A patch crowded with glutamates, next to an exposed tryptophan and a few aliphatic side chains, poses a mixed chemical problem: a binder must cover the greasy parts while accommodating charges that are comfortable in water. This largely helical site belongs to the gluconate-specific IIA component of a PTS system from Anaerostipes, and the binder is a nanobody. Every structure and outcome here is predicted by computation, and none is measured.

Target sequence: MTEFMLLTHGDWGTSLLESARMIVGNIHGVHIFPLYPEDALADYTEKIRDVLDKEDGRQILMISDLNGGTTSNVAAVFSRTYENVSAVCGLGMEMMIAASELREELEGKELAKAVLSWTAEKNRDLECD

Starting nanobody: DVQLVESGGGLVQAGGSLRLSCAASGFTSGYNYMTWGRQAPGKGREWVSGIIEILRSSAYASSVKGRFTISRDNAKNTLYLQMNNLKPEDTALYYCAKSQVIDGEPIRYWGQGTQVTVSS

The predicted pose of the binder on its target:
Amino acid sequence: MTEFMLLTHGDWGTSLLESARMIVGNIHGVHIFPLYPEDALADYTEKIRDVLDKEDGRQILMISDLNGGTTSNVAAVFSRTYENVSAVCGLGMEMMIAASELREELEGKELAKAVLSWTAEKNRDLECD
Amino acid sequence: DVQLVESGGGLVQAGGSLRLSCAASGFTSGYNYMTWGRQAPGKGREWVSGIIEILRSSAYASSVKGRFTISRDNAKNTLYLQMNNLKPEDTALYYCAKSQVIDGEPIRYWGQGTQVTVSS
Repeated sequence: MTEFMLLTHGDWGTSLLESARMIVGNIHGVHIFPLYPEDALADYTEKIRDVLDKEDGRQILMISDLNGGTTSNVAAVFSRTYENVSAVCGLGMEMMIAASELREELEGKELAKAVLSWTAEKNRDLECD
Repeated sequence: DVQLVESGGGLVQAGGSLRLSCAASGFTSGYNYMTWGRQAPGKGREWVSGIIEILRSSAYASSVKGRFTISRDNAKNTLYLQMNNLKPEDTALYYCAKSQVIDGEPIRYWGQGTQVTVSS
């Protein structure tokens, strides 16, 4: 089953994961990688690589928080470097929930595409209903 | 007890339509993730479509998007798959799946499936 790596500016990924668990039940196989202003990029990427190298051929979906940001750039590099890594950006409650449900049946690039499709219109004007 | 029963499969010519049903019973209340999957002869399982009630959202595999529509009747606790413009590649055993949370853990259940055969 695909494991998740959450790449966020600051440590809010932990709180997001706990909130998602309240809704869909326990979510296993999630690794959290907060990036702080003082972090050297090489040290950040080494932490991620250390976890990736321990995965025994399992599929990984990296989910970053900010398109065009450092976390997304790091995720994109890993997805091009490791055959078992796919990457998307736009981490939030809807994406965390969608990923956790969809990985039961999908993995790899198909999982990444489904997660993006599932969340494509979730930022909405609440008066439009 | 928990039960998922699919129906509505059959033989149809290419370009035709079918509507599949999945009746769910025995599930407790909670968040509902329901899906349609399929398995063609000699191939692995393929996710077709899903609906997450809490997100009020559905999604489709790229191979069926624009041709298939997932829907749910909450009063009947039934999931539907409307399949239009069917192709021979859509021939498969179609099954539904539904999750529920038991003791904090998501548990997923599958139906037995209904056969869809699309002739050219």

Residues are numbered sequentially along each chain, not by an antibody scheme. Each mutant is made from the best design so far, the current lead, and compared with it.

The first swap is E105Y in CDR3, where the binder's glutamate hydrogen-bonds to the target's N26 and H28. Predicted affinity decreases sharply. The mutant cannot be placed reliably on the target, perhaps because a bulky phenol cannot reproduce the carboxylate's bonds to this loop.

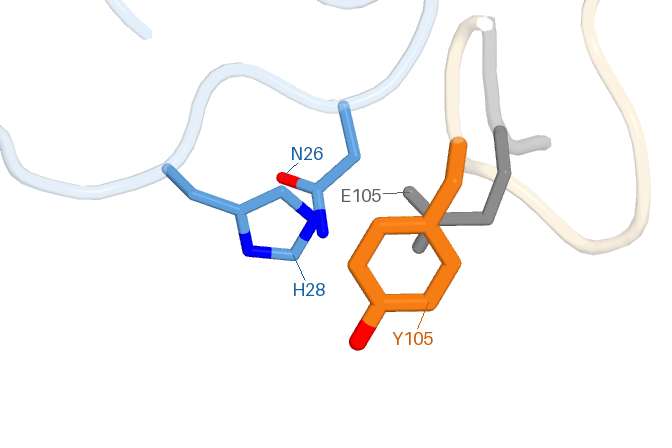
E105Y overlaid on the lead's pose beside target N26 and H28, with the old side chain gray, the new one orange and target residues blue. Throughout, dashed lines are the polar contacts of just the one model drawn; the text goes by what most predictions agree on, which may be fewer bonds.

Y33H changes a CDR1 tyrosine that rests against the target's E101 and W118. This mutant comes out far behind in the prediction. No trustworthy pose emerges, which suggests that the smaller, more polar ring is a poor substitute for tyrosine's packing surface.

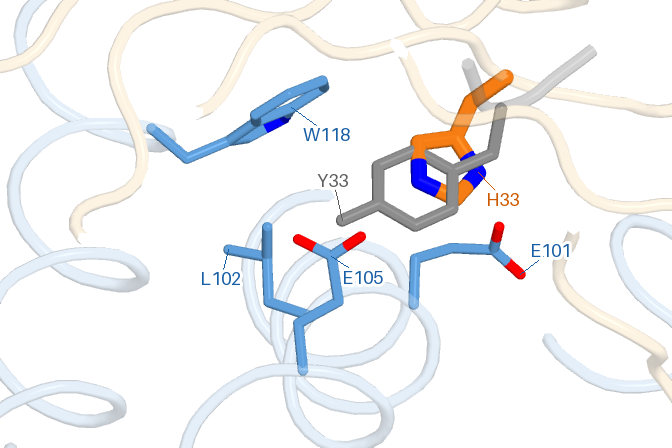
Y33H with target E101, L102, E105 and W118.

Nearby, Y31W enlarges a ring that touches the target's I23. Predicted binding is essentially unchanged, and the lead stands. The tryptophan finds no lasting contact, so the packing against I23 appears to be worth little.

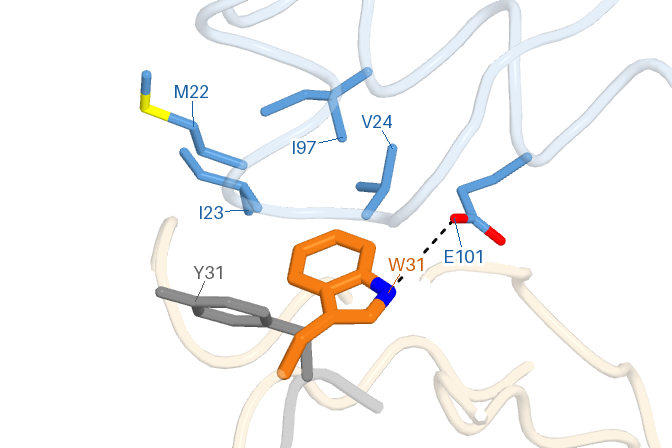
Y31W with target M22, I23, V24, I97 and E101.

T35Y replaces a CDR1 threonine that lies against the target's E105 and hydrogen-bonds to it. The swap is computed to be strongly unfavorable. The complex has no dependable pose; tyrosine keeps a hydroxyl, but its ring may need more room than this position offers.

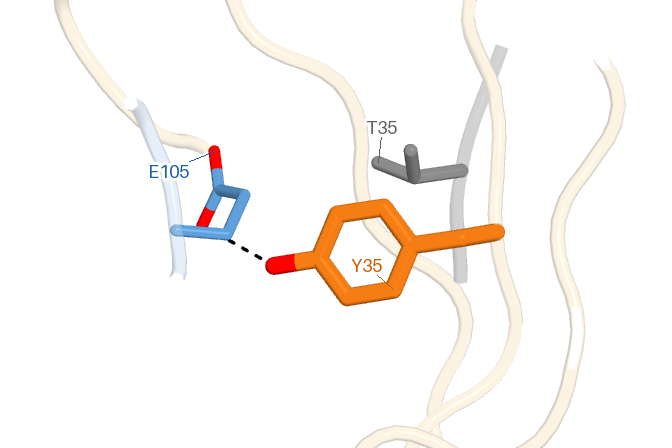
T35Y beside target E105.

In CDR2, S57V alters a serine that sits against the target's W118 and hydrogen-bonds to its backbone. Predicted binding is greatly reduced, and the binder's placement becomes uncertain. Valine lacks a hydroxyl and adds a branch, so a lost bond, crowding or both could be responsible.

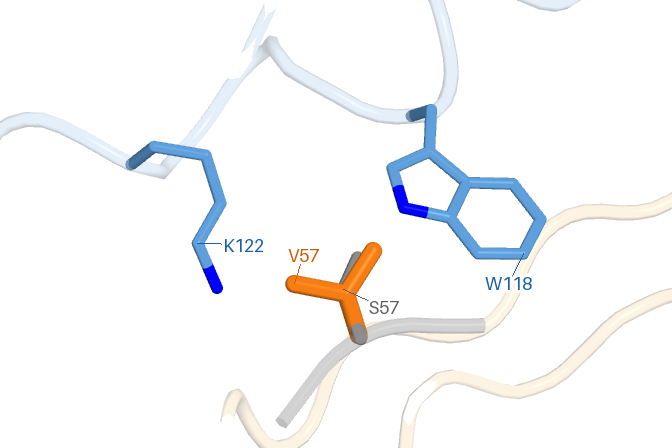
S57V overlaid on the lead's pose, with target W118 and K122.

Y31V trades the ring that touches the target's I23 for a small aliphatic group. The mutant comes out about level in the prediction and is not kept. Valine still reaches I23, and the position evidently has no need of an aromatic ring.

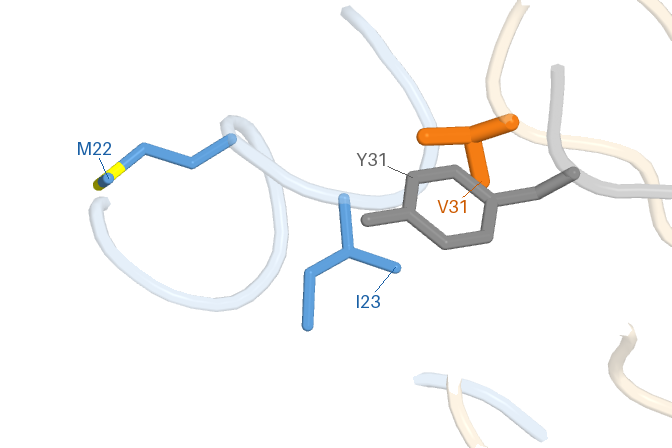
Y31V with target M22 and I23.

E105I puts a hydrocarbon in place of the binder glutamate bonded to the target's N26 and H28. Predicted affinity falls steeply. As with tyrosine, no reliable pose results, and the two swaps together point to a need for glutamate's polar interactions.

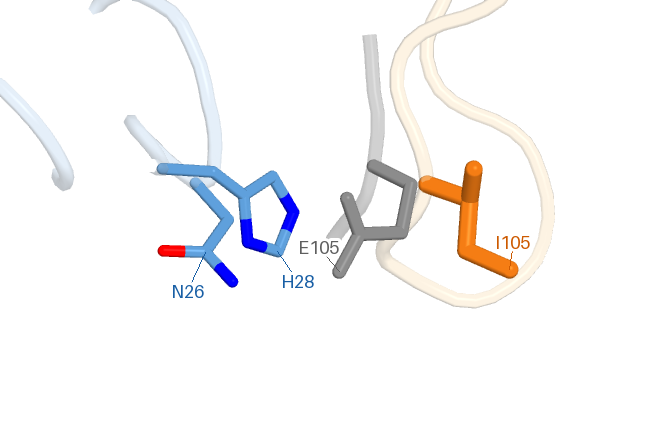
E105I overlaid on the lead's pose, with target N26 and H28.

A59G removes a CDR2 methyl group that presses on the target's W118. Predicted binding is improved, and this mutant becomes the current lead. Glycine only grazes W118, and the binder's framework residue W47 loses contact with the target's L102. Less contact does not by itself explain a gain, but removing the methyl may let neighboring residues settle better around the target's tryptophan.

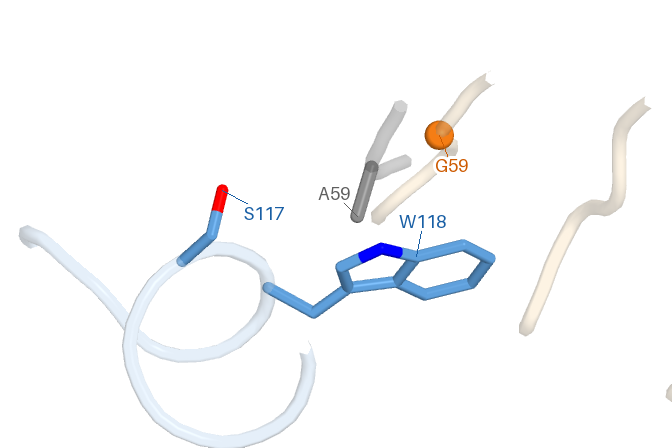
A59G with target S117 and W118.

S99K lengthens a CDR3 serine that has no consistent partner on the target. It comes out ahead in the prediction, making A59G+S99K the lead. The lysine forms salt bridges with the target's E101 and E104, and the binder's R108 gains a bridge to E104 as well. A long, positive side chain probably helps by reaching acidic groups that serine could not.

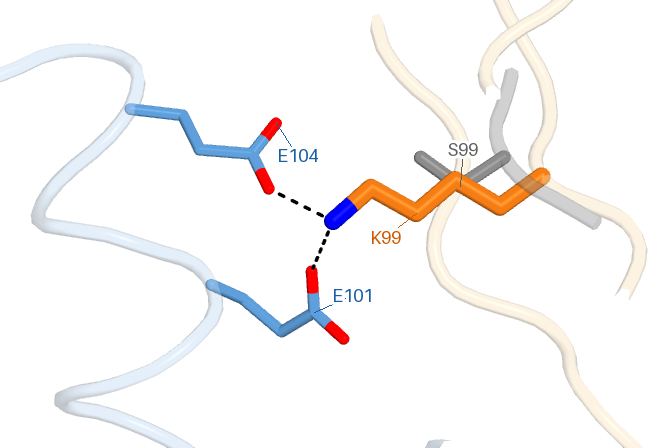
S99K with target E101 and E104.

Y31K replaces a tyrosine that, in the current lead, lies against the target's V24 and E101 and hydrogen-bonds to the latter. Predicted affinity increases, and the swap is carried forward. The lysine makes no persistent contact, although the binder's R56 is no longer close to the like-charged R124 of the target. Since uncharged tryptophan and valine made no difference earlier, longer-range attraction to the acidic surface is a plausible reason, but the direct contacts cannot establish it.

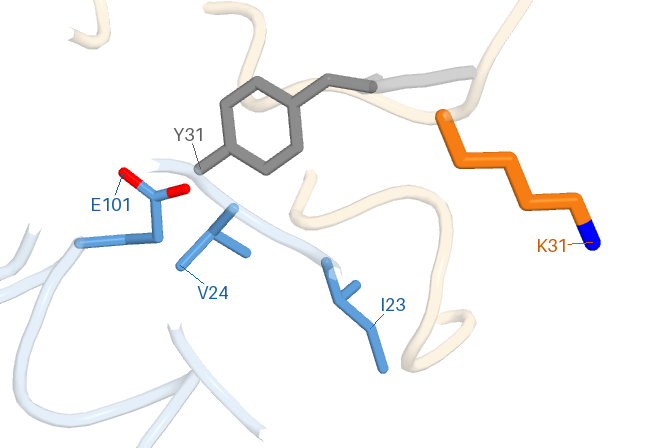
Y31K with target I23, V24 and E101.

G59S adds a small polar side chain where glycine just brushes the target's W118. The change is computed to be highly unfavorable. Serine touches W118 and hydrogen-bonds to it, and the binder's Y33 also meets that ring. However, binder W47 leaves W118, and hydrogen bonds from binder Y33 to target E105 and from binder S57 to target K122 disappear. The new local bond seems to come at the expense of the wider fit.

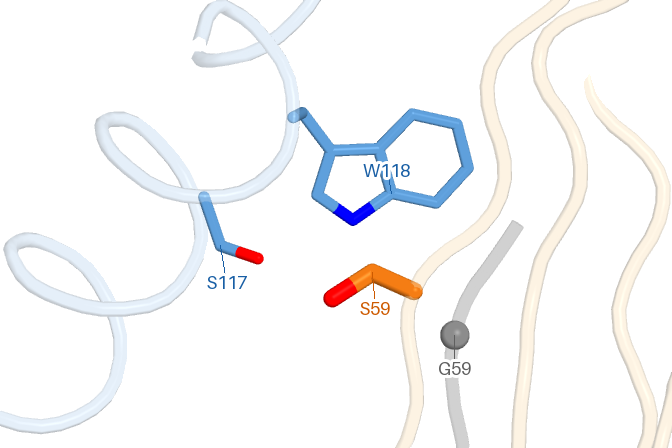
G59S with target S117 and W118.

L55F alters a CDR2 leucine that nestles among the target's E94, I97 and A98 while its backbone hydrogen-bonds to target K122. Predicted binding is reduced. Phenylalanine retains E94 and I97 but loses A98 and the backbone bond, while binder Y33 picks up target W118. The flat ring probably fits this helical surface less well than a branched chain.

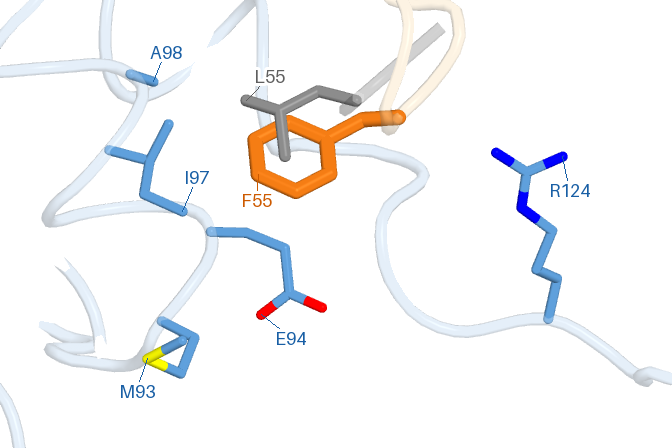
L55F with target M93, E94, I97, A98 and R124.

D103N neutralizes a CDR3 aspartate that has no stable contact with the target. Predicted binding is about the same, so the lead keeps its aspartate. Asparagine finds no partner either. Making the binder less negative apparently does not help at every position.

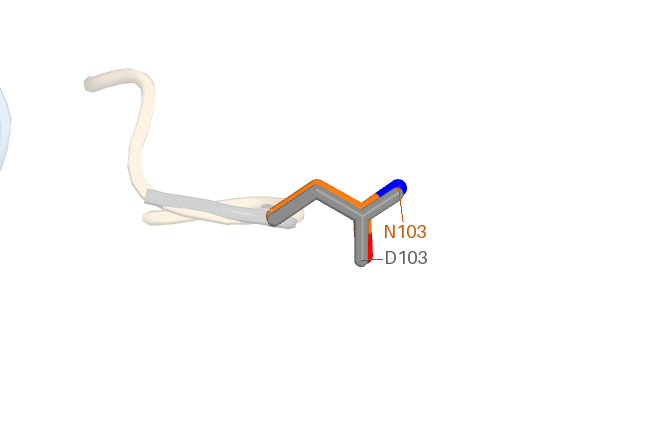
D103N, with no target residue near enough to be drawn.

G59A restores the original methyl where glycine skims the target's W118. Predicted affinity decreases greatly. Alanine leans on W118 again, but binder W47 loses that ring, binder Y33 loses its bond to target E105, and the binder's L55 backbone loses its bond to target K122. Together with the serine mutant, this suggests that even a small side chain here wedges the surrounding interface out of position.

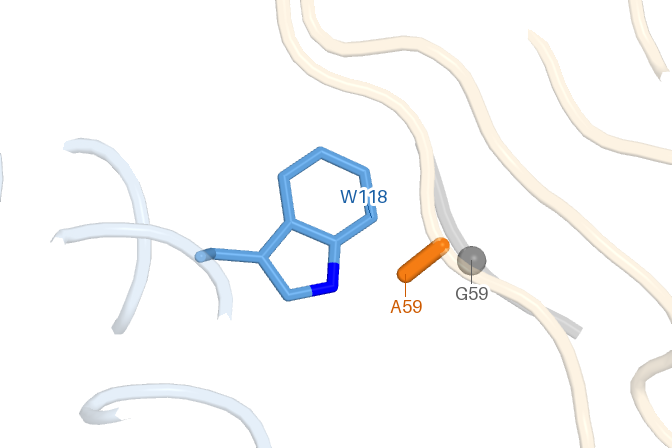
G59A beside target W118.

Next door, S58T adds a methyl to a serine that only lightly touches the target's W118. The swap is computed to be roughly neutral and is not retained. Threonine stays just as marginal, and a new contact between binder I52 and target L102 brings no evident benefit. There seems to be more room here than at position 59.

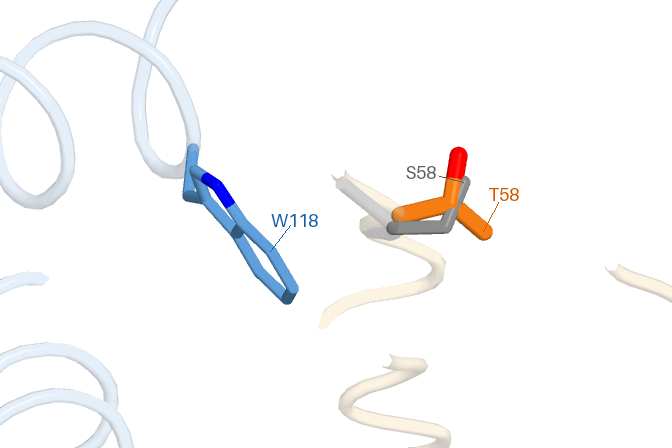
S58T beside target W118.

T35Y is now made in the current lead, where the threonine scarcely reaches the target's E105. The mutant comes out behind in the prediction. Tyrosine lies against E105 and hydrogen-bonds to it, but binder Y33 gives up those same interactions and contacts target W118. The binder's L55 loses its backbone bond to target K122, while its R56 approaches target R124 and forms a salt bridge with target D129. Bulk is again the likely trouble, here displacing a neighbor from its partner.

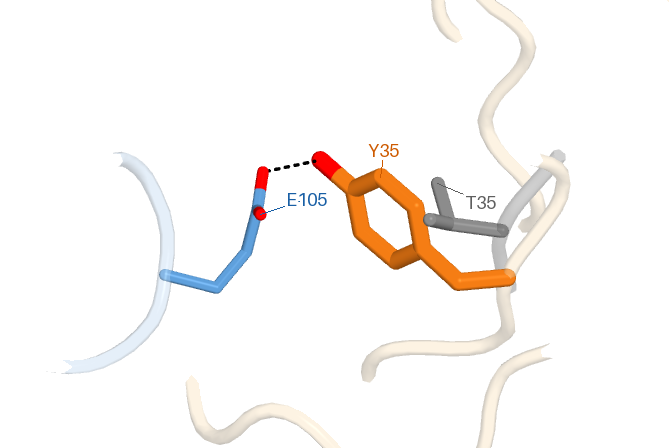
T35Y with target E105.

Y33W enlarges the binder ring that now rests on the target's E101 and E105 and hydrogen-bonds to E105. Predicted affinity decreases. Tryptophan covers target E101, L102 and W118 but no longer engages E105, so extra hydrophobic contact apparently cannot replace a well-placed hydroxyl.

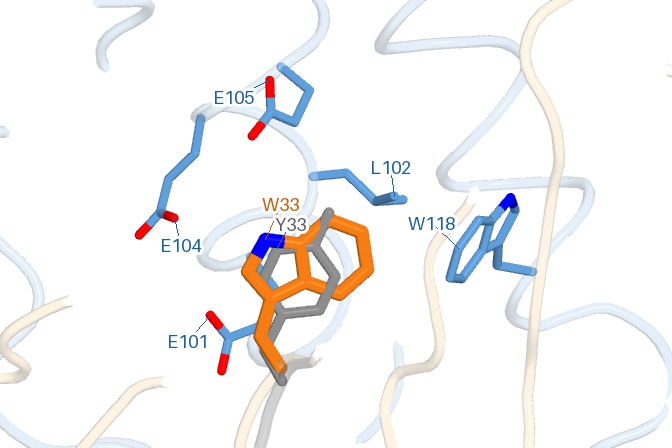
Y33W with target E101, L102, E104, E105 and W118.

Y33D substitutes a short acid for the same tyrosine, the partner of target E101 and E105. Predicted binding is severely reduced. The packing and hydrogen bond vanish, and the aspartate sits close to E101, where repulsion probably compounds the loss.

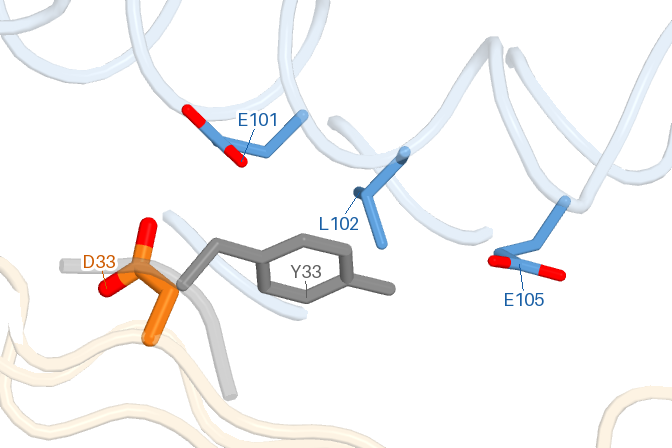
Y33D with target E101, L102 and E105.

The best design overall is Y31K+A59G+S99K, which comes out far ahead of the starting nanobody in the prediction and has a confidently modelled interface.

Final sequence: DVQLVESGGGLVQAGGSLRLSCAASGFTSGKNYMTWGRQAPGKGREWVSGIIEILRSSGYASSVKGRFTISRDNAKNTLYLQMNNLKPEDTALYYCAKKQVIDGEPIRYWGQGTQVTVSS

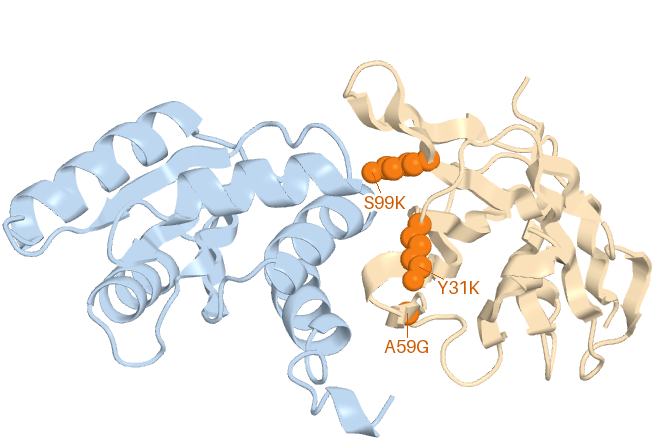
The whole final complex, with the target pale blue, the binder pale orange and the changed residues of Y31K+A59G+S99K as orange spheres.

The predictions favor a binder that meets the target's acidic helix with positive charge and a well-placed hydroxyl. Binder K99 pairs with target E101 and E104, binder R108 pairs with E104 and E105, and binder Y33 lies across E101 and E105, bonding to the latter. Lysine is also favored at binder position 31, although it has no fixed partner.

The greasy part of the site is covered by the binder's W47, I52, I54 and L55, with leucine preferred to phenylalanine at 55. Around the target's W118, the predictions favor serine at binder position 57 for its hydrogen bonds and glycine at 59, apparently for clearance. At the target loop containing G25, N26 and H28, the binder's V101 and P106 supply packing, its G104 a backbone bond and its E105 side-chain hydrogen bonds.

The changes to avoid, by these predictions, are a side chain at 59, a large ring at 35 or 55, a hydrophobic replacement for the binder's S57 or E105, and the loss of tyrosine at 33, especially to an acid or a histidine. On this surface, an added contact tends to be unfavorable when it pulls neighboring residues from their partners.